# Side-chain replacements in a minibinder for a SnoaL-like protein

A lone tryptophan, carried on a strand, stands out in a site built mostly from helices and loops. The site belongs to the target, a SnoaL-like domain-containing protein from Pseudomonadota, and the binder is a 64-residue minibinder.

Target sequence: MSEIQARSNEADGDARRIFEQWHRSVVERNLDALMALYAQDAMLETPLAYVVSAGRQDGRLHGREAIRTFFAASFAQPENGLGRWYRTDRCHASHRQVIWEYPRETPEGDQVDLVEVMDLDARGLIACHRVYWGWKGVQTLLAGLGR

Starting binder: MTERERQDLKNAFKMRFGHIPGVEKDIDDIVDNGSDDIHEVFLDLMEYFKERGHINSPDSFFRV

Co-folded model of the target and the binder:
Amino acid sequence: MSEIQARSNEADGDARRIFEQWHRSVVERNLDALMALYAQDAMLETPLAYVVSAGRQDGRLHGREAIRTFFAASFAQPENGLGRWYRTDRCHASHRQVIWEYPRETPEGDQVDLVEVMDLDARGLIACHRVYWGWKGVQTLLAGLGR
Amino acid sequence: MTERERQDLKNAFKMRFGHIPGVEKDIDDIVDNGSDDIHEVFLDLMEYFKERGHINSPDSFFRV
Repeated sequence: MSEIQARSNEADGDARRIFEQWHRSVVERNLDALMALYAQDAMLETPLAYVVSAGRQDGRLHGREAIRTFFAASFAQPENGLGRWYRTDRCHASHRQVIWEYPRETPEGDQVDLVEVMDLDARGLIACHRVYWGWKGVQTLLAGLGR
Repeated sequence: MTERERQDLKNAFKMRFGHIPGVEKDIDDIVDNGSDDIHEVFLDLMEYFKERGHINSPDSFFRV
């Protein structure tokens, strides 16, 4: 195995480990374990950051502490069952990046498909975490904001 | 609820609503004087802001 292929395989392994540990931490609502996966200066970009951050215009949270604050609200919220729709047996990993998608609601109802992307740093920590909502999610968000 | 969990919850609601005059003290009071159950305190905070017209969105907007 070439040095390039060995380094590529190691980076993919880090990405799959992050995918597995991220989902475990969220399902268990273990905030400390979840934050340990993020770099200290990590960035999270999500439509929800625009909604839940006073005065922000770009949908970004900078730094592990801001990301912790965001997830703390989610974990304090009573469980909504979304975790049972997570697709934990499948991800796409390449070049220190992992990508996955999941429905936000059940297939029988209004389904909001999400894609999540994580870029890892050289240490295998999440440096950049981006969340993309499908059209149903955008419609839901706009309805809430357009009130 | 641990002291850290109280601070995390305060920080979360201040991130979203801290720009509103007078709210940071009310957030602190609700968390400090509320139930030891974090979910009950979360719901109390949501009701506080809903009664004052600051919440029109579904609850799940706090989660990615």

Every structure and every change in binding described here is computed, not measured. Each mutant is built on the template, meaning the best binder so far, and is compared with it.

## N11V

N11, in the binder's first helix, only grazes the target's T69. The N11V mutant is predicted to be a far worse binder than the template and is dropped. Valine does rest against T69, but the binder loses the backbone hydrogen bond from its R16 to the target's V52. A β-branched residue suits a helix poorly and may disturb this segment.

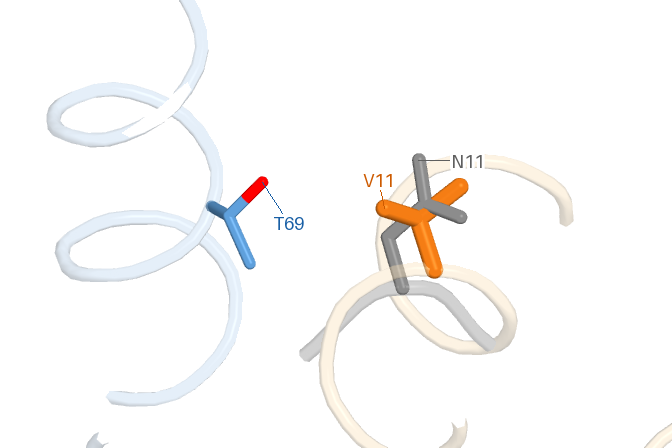
N11V beside the target's T69, with the old side chain gray, the new one orange and target residues blue. Only one of the repeated predictions is pictured each time, with dashes for its possible hydrogen bonds; the text follows the consensus of the predictions, so the two can differ.

## F61Y

F61, in the binder's fourth helix, lightly touches the target's L48 and V52. In the prediction, F61Y renders the binder about as sticky as before, so the template stands. Tyrosine just brushes the target's Q77, and its hydroxyl seems to find no useful partner.

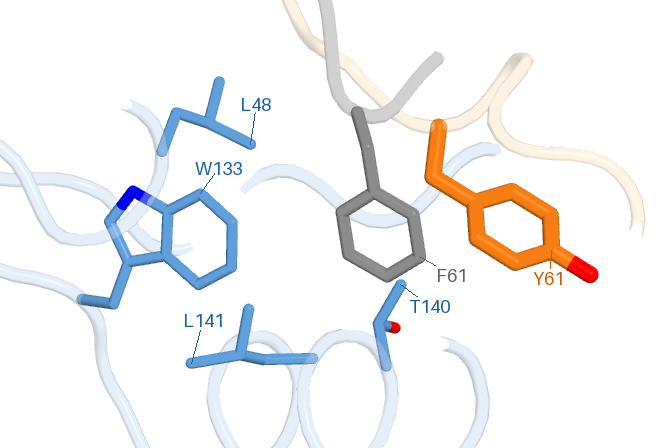
F61Y with the target's L48, W133, T140 and L141.

## R16Y

The binder's R16 lies against the target's V52, and their backbones share a hydrogen bond. The computed verdict on R16Y is reduced binding, and arginine stays. Tyrosine still touches V52, but that bond disappears, as does the one between the binder's M15 and the target's A54. The ring probably pushes the backbones out of alignment.

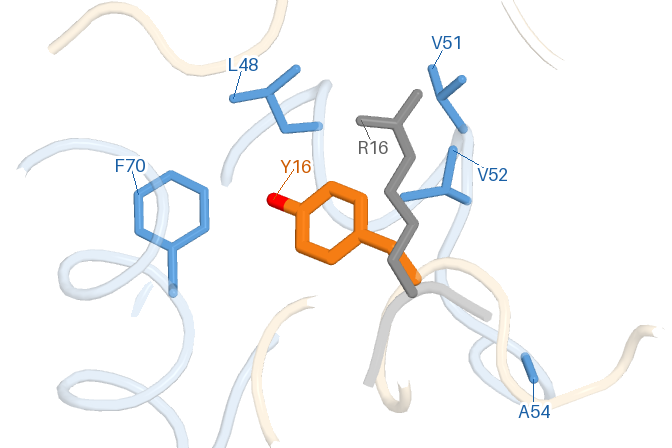
R16Y with the target's L48, V51, V52, A54 and F70.

## M15Q

The binder's M15 nestles among the target's V52, S53, T69 and F70 and makes a backbone hydrogen bond with A54. In silico, M15Q should lower affinity, so it is set aside. Glutamine keeps only T69, and the neighbouring R16 loses its backbone bond too. A polar amide likely fits this largely greasy patch less well than methionine.

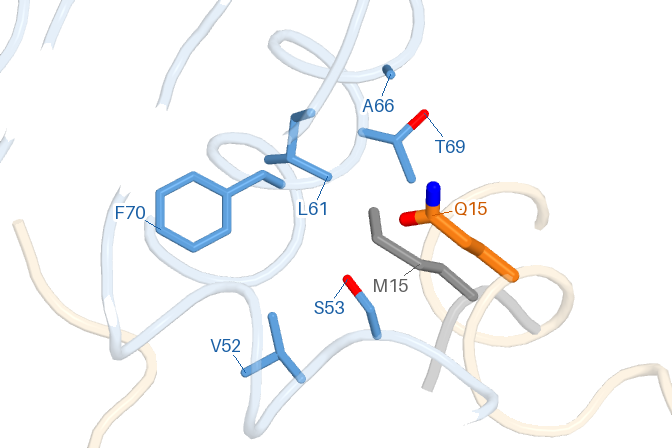
M15Q with the target's V52, S53, L61, T69 and F70.

## S57V

S57, in a binder loop, skims the target's G144. The model suggests that S57V leaves affinity about where it was, and the template is unchanged. Valine settles against G144, but the binder's D8 loses touch with the target's A72, so small gains and losses may cancel.

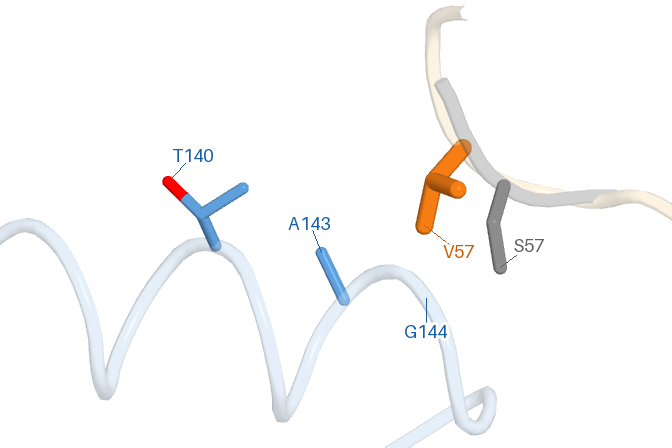
S57V with the target's T140, A143 and G144.

## R63Y

R63, in the binder's tail, leans on the target's Y86 and hydrogen-bonds to it. With R63Y, the binder is expected to hold the target more strongly, and this mutant becomes the template. Tyrosine leaves Y86 and lies loosely near the target's L48, F70, S74 and R104. A neutral ring may suit those partly hydrophobic surroundings, though such light contacts do not fully explain the gain.

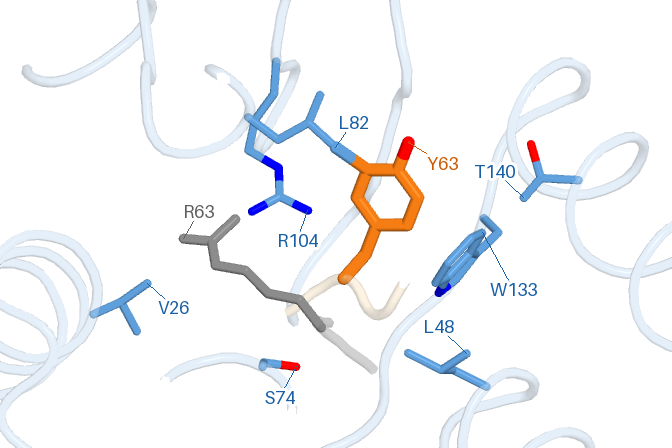
R63Y with the target's L48, S74, R104 and W133.

## R4E and F42L

The binder's R4 forms a salt bridge with the target's E65 while lying against the like-charged R68. F42, in the binder's third helix, covers the target's A76, Q77 and P78. The R4E/F42L mutant is predicted to be a far worse binder and is discarded. It has no reliable bound structure. Glutamate could repel E65 and leucine could cover less surface, but their effects cannot be separated.

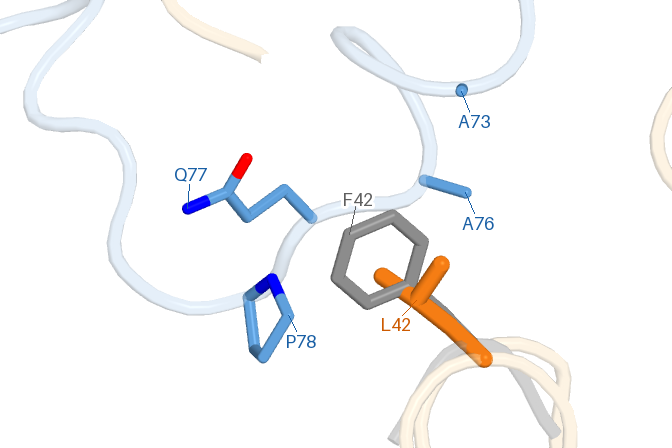
F42L with the target's A73, A76, Q77 and P78.

## L9S

L9, in the binder's first helix, makes marginal contact with the target's A76. As modelled, L9S leaves the binder about as sticky as the template and is not adopted. Serine has no lasting contact with the target, which suggests that leucine contributes little at this stage.

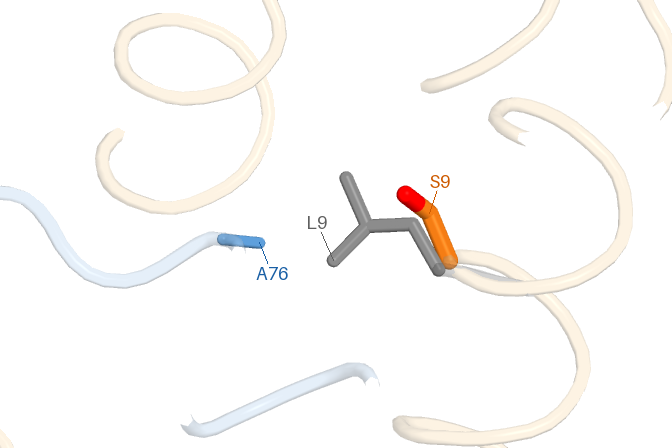
L9S beside the target's A76.

## S60N

S60, in the binder's fourth helix, brushes the target's Q77. The predicted verdict on S60N is essentially unchanged binding, and serine stays. Asparagine grazes the target's P107 instead, so neither polar side chain appears to do much at the interface.

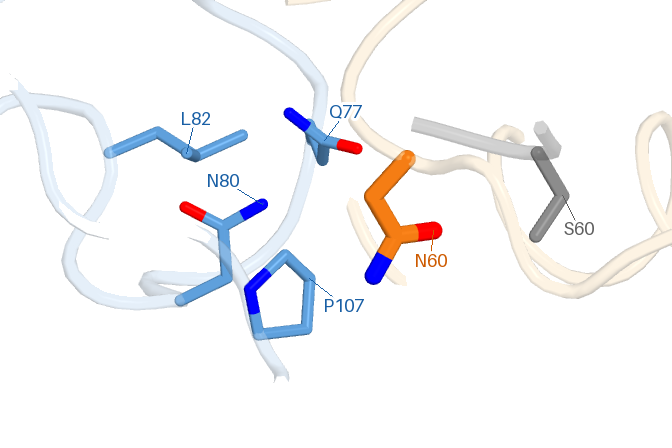
S60N with the target's Q77, N80, L82 and P107, the old binder laid onto the new pose.

## R4Y

Here the binder's R4, which pairs with the target's E65 and flanks R68, is replaced alone. In silico, R4Y should lower affinity, and the template is retained. Tyrosine holds no stable contact with the target. Losing the positive charge opposite E65 is the likely cost, even though arginine has a like charge nearby.

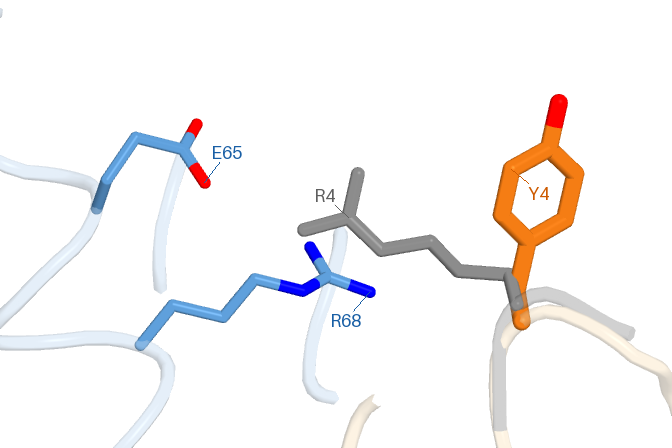
R4Y with the target's E65 and R68.

## D8G and R16A

The binder's D8 forms a salt bridge with the target's R68 and touches A72, while its R16 meets the target's V52 through packing and a backbone hydrogen bond. The model suggests that D8G with R16A leaves affinity far lower, so both are dropped. No dependable pose emerges. Glycine removes a charge and may loosen the helix, and alanine offers V52 less surface; either or both could be responsible.

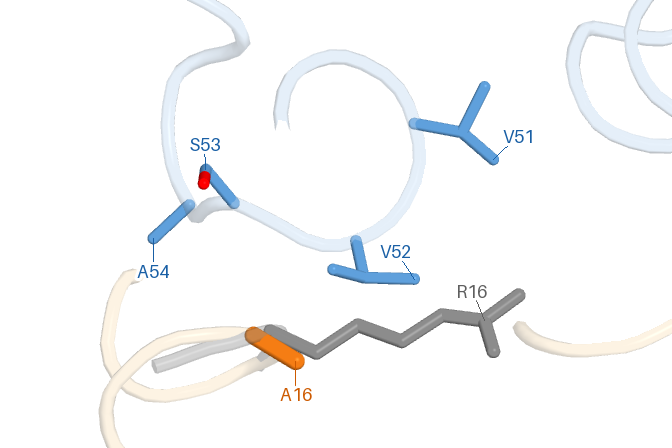
R16A with the target's V51, V52, S53 and A54, the mutant laid onto the earlier design's pose.

## A12S and V64F

The binder's A12 sits against the target's A73, and its terminal V64 touches the target's F71. With A12S and V64F, the binder is predicted to bind more strongly, and both enter the template. Serine contacts the target's T69 and A73 and hydrogen-bonds to their backbone, while F64 makes a backbone hydrogen bond to the target's R104. A small hydroxyl plausibly suits a close approach to the helix, but neither replacement can take the credit alone.

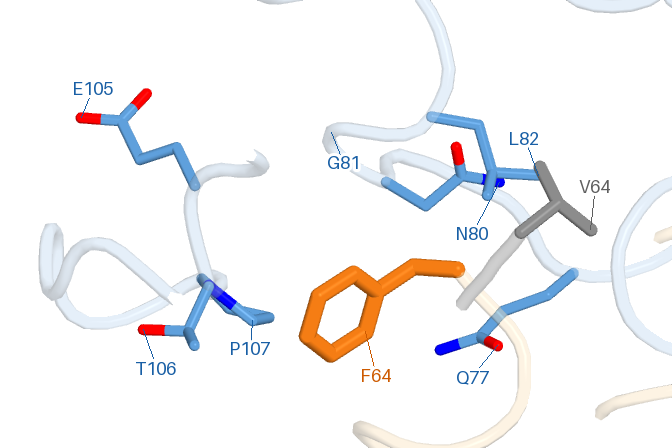
V64F with the target's Q77, N80, L82 and P107, the old binder laid onto the new pose.

## R4M and Y63F

The binder's R4 still pairs with the target's E65, and its Y63 now lies against the target's V52, A73 and S74. The R4M/Y63F mutant is computed to be a worse binder than the template and is not kept. Methionine merely skims R68, and F63 trades the tyrosine's packing for a backbone hydrogen bond to S74. The missing salt bridge echoes R4Y, though the change in the tail may also matter.

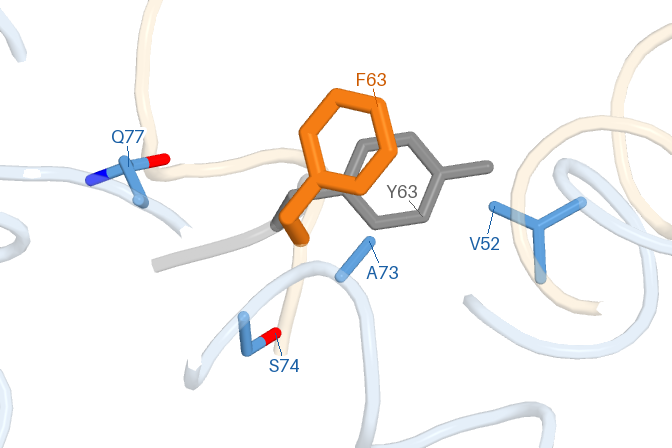
Y63F with the target's V52, A73, S74 and Q77.

## F42Y

The binder's F42 now spans the target's A73, A76, Q77 and P78. F42Y is predicted to render the binder no more or less sticky to any clear degree, so phenylalanine stays. Tyrosine covers the same residues, which suggests that the ring does the work and the hydroxyl is simply tolerated.

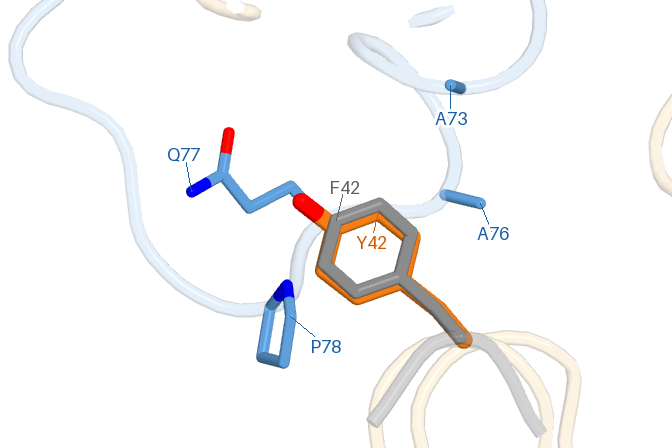
F42Y with the target's A73, A76, Q77 and P78.

## S12R and L43I

The binder's S12 hydrogen-bonds to the backbone of the target's T69 and A73, and its L43 rests on the target's P78. The computed verdict on S12R with L43I is sharply reduced binding, and neither is carried forward. The complex cannot be placed with confidence. Arginine is probably too large for a space that holds alanine or serine, although isoleucine may share the blame.

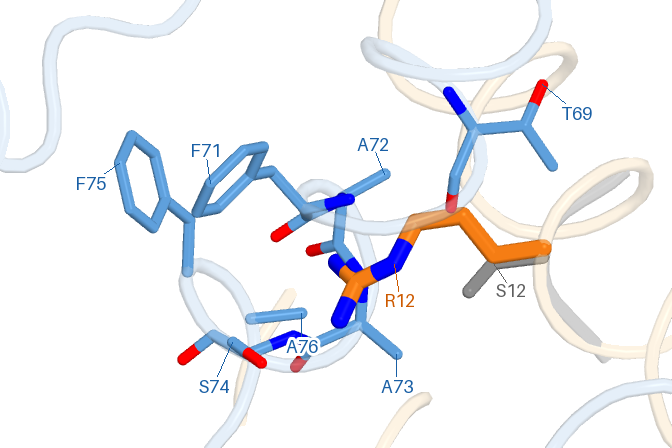
S12R with the target's T69, A72, A73 and A76, the mutant laid onto the earlier design's pose.

## M15N and F42Y

The binder's M15 now touches the target's L61, T69 and F70 and keeps its backbone bond with A54, while its F42 covers the target's A73 and A76 to P78. In silico, M15N with F42Y should lower affinity, and the template stands. Y42 preserves the ring's contacts; N15 keeps the bond and T69 but loses L61 and F70. Since F42Y alone is neutral, the likely cause is a polar amide in a hydrophobic patch, as with M15Q.

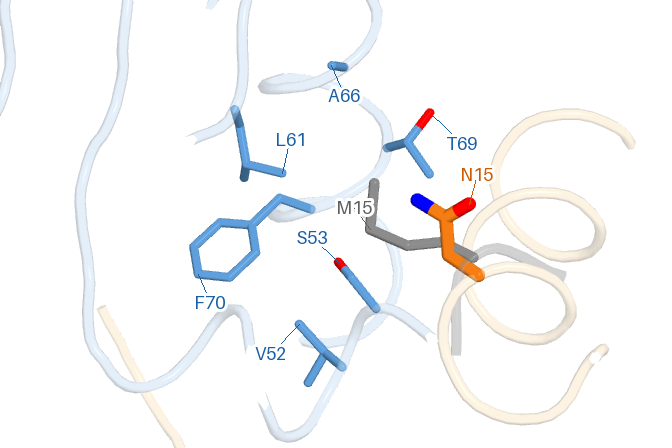
M15N with the target's V52, L61, T69 and F70.

## N56K

N56, in a binder loop, hydrogen-bonds to the backbone of the target's A143. The model suggests that N56K leaves affinity roughly where it was, and asparagine stays. Lysine finds no regular partner, while the binder's F61 gains contact with the target's V51 and G144. The lost bond may be minor, or offset by that packing.

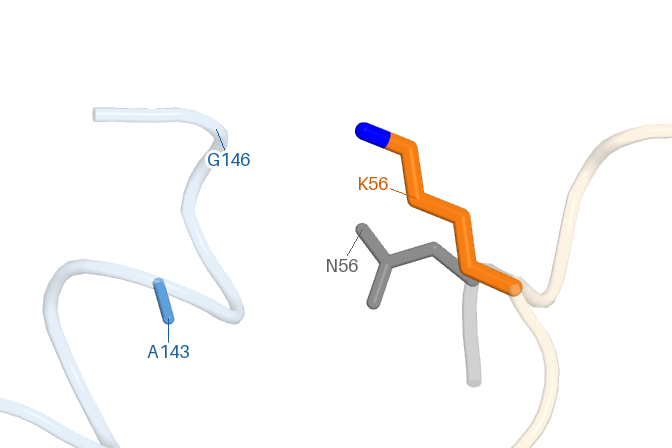
N56K with the target's A143 and G146.

## P58L

P58, in the binder's fourth helix, has no persistent contact with the target. With P58L, the binder is expected to bind more strongly, and this mutant becomes the template. Leucine reaches the target's P107, A143 and G144, and the binder's N56 and F61 gain hydrogen bonds to the target's G144 and R104, respectively. The larger hydrophobic side chain probably covers surface that proline leaves open, helping to seat the helix.

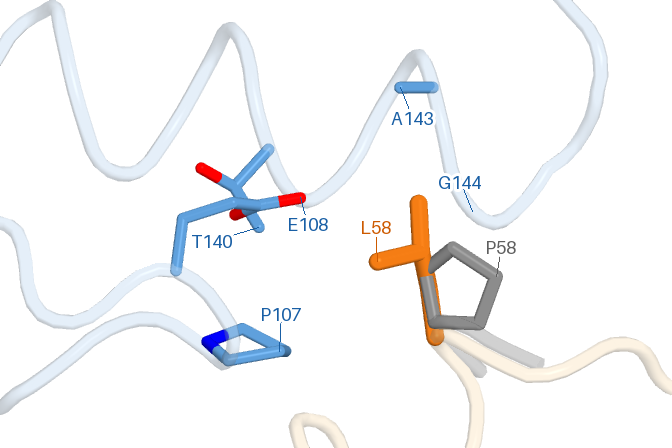
P58L with the target's P107, E108, T140, A143 and G144.

## The resulting design

The best design carries A12S, P58L, R63Y and V64F. It is predicted to bind far better than the starting binder, and its modelled interface is a confident one.

Final binder: MTERERQDLKNSFKMRFGHIPGVEKDIDDIVDNGSDDIHEVFLDLMEYFKERGHINSLDSFFYF

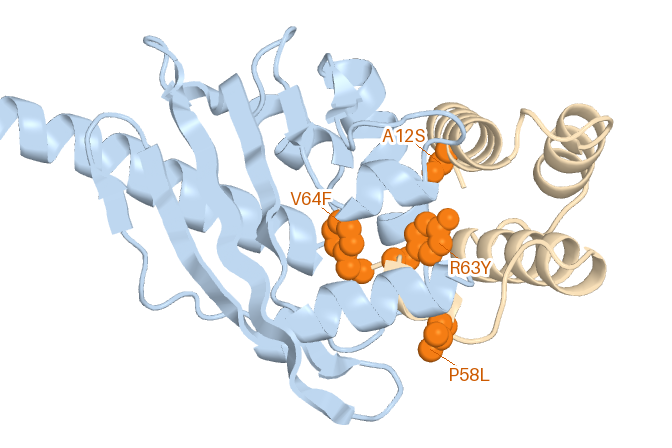
The whole final complex, with the target pale blue, the binder pale orange and the side chains that differ from the start as orange spheres.

## What this target wants from a binder

Along the binder's first helix, the predictions favor R4 opposite the target's E65, D8 opposite its R68, and a small residue at position 12 against its A73. They also favor hydrophobic M15 beside the target's V52 and T69, with R16 next to it and backbone hydrogen bonds to the target's A54 and V52. In the third helix, either phenylalanine or tyrosine serves at position 42, covering the target's A76 to P78 alongside the binder's H39 and L43.

At the C-terminal end, the predictions favor leucine at 58 and an aromatic run. In the final model, the binder's F61 meets the target's W133, F62 meets L48 and L141, Y63 meets V52 and S74, and F64 meets F70 and F71. These contacts shift between mutants, so their details deserve caution. Binder positions 9, 56, 57 and 60 tolerate the replacements tried on earlier templates.

The predictions argue against removing the positive charge at binder position 4, and against valine at 11, polar amides at 15 and tyrosine at 16. Glycine at 8, arginine at 12, alanine at 16, leucine at 42, isoleucine at 43 and phenylalanine at 63 are also suspect, though each appears only in a paired replacement.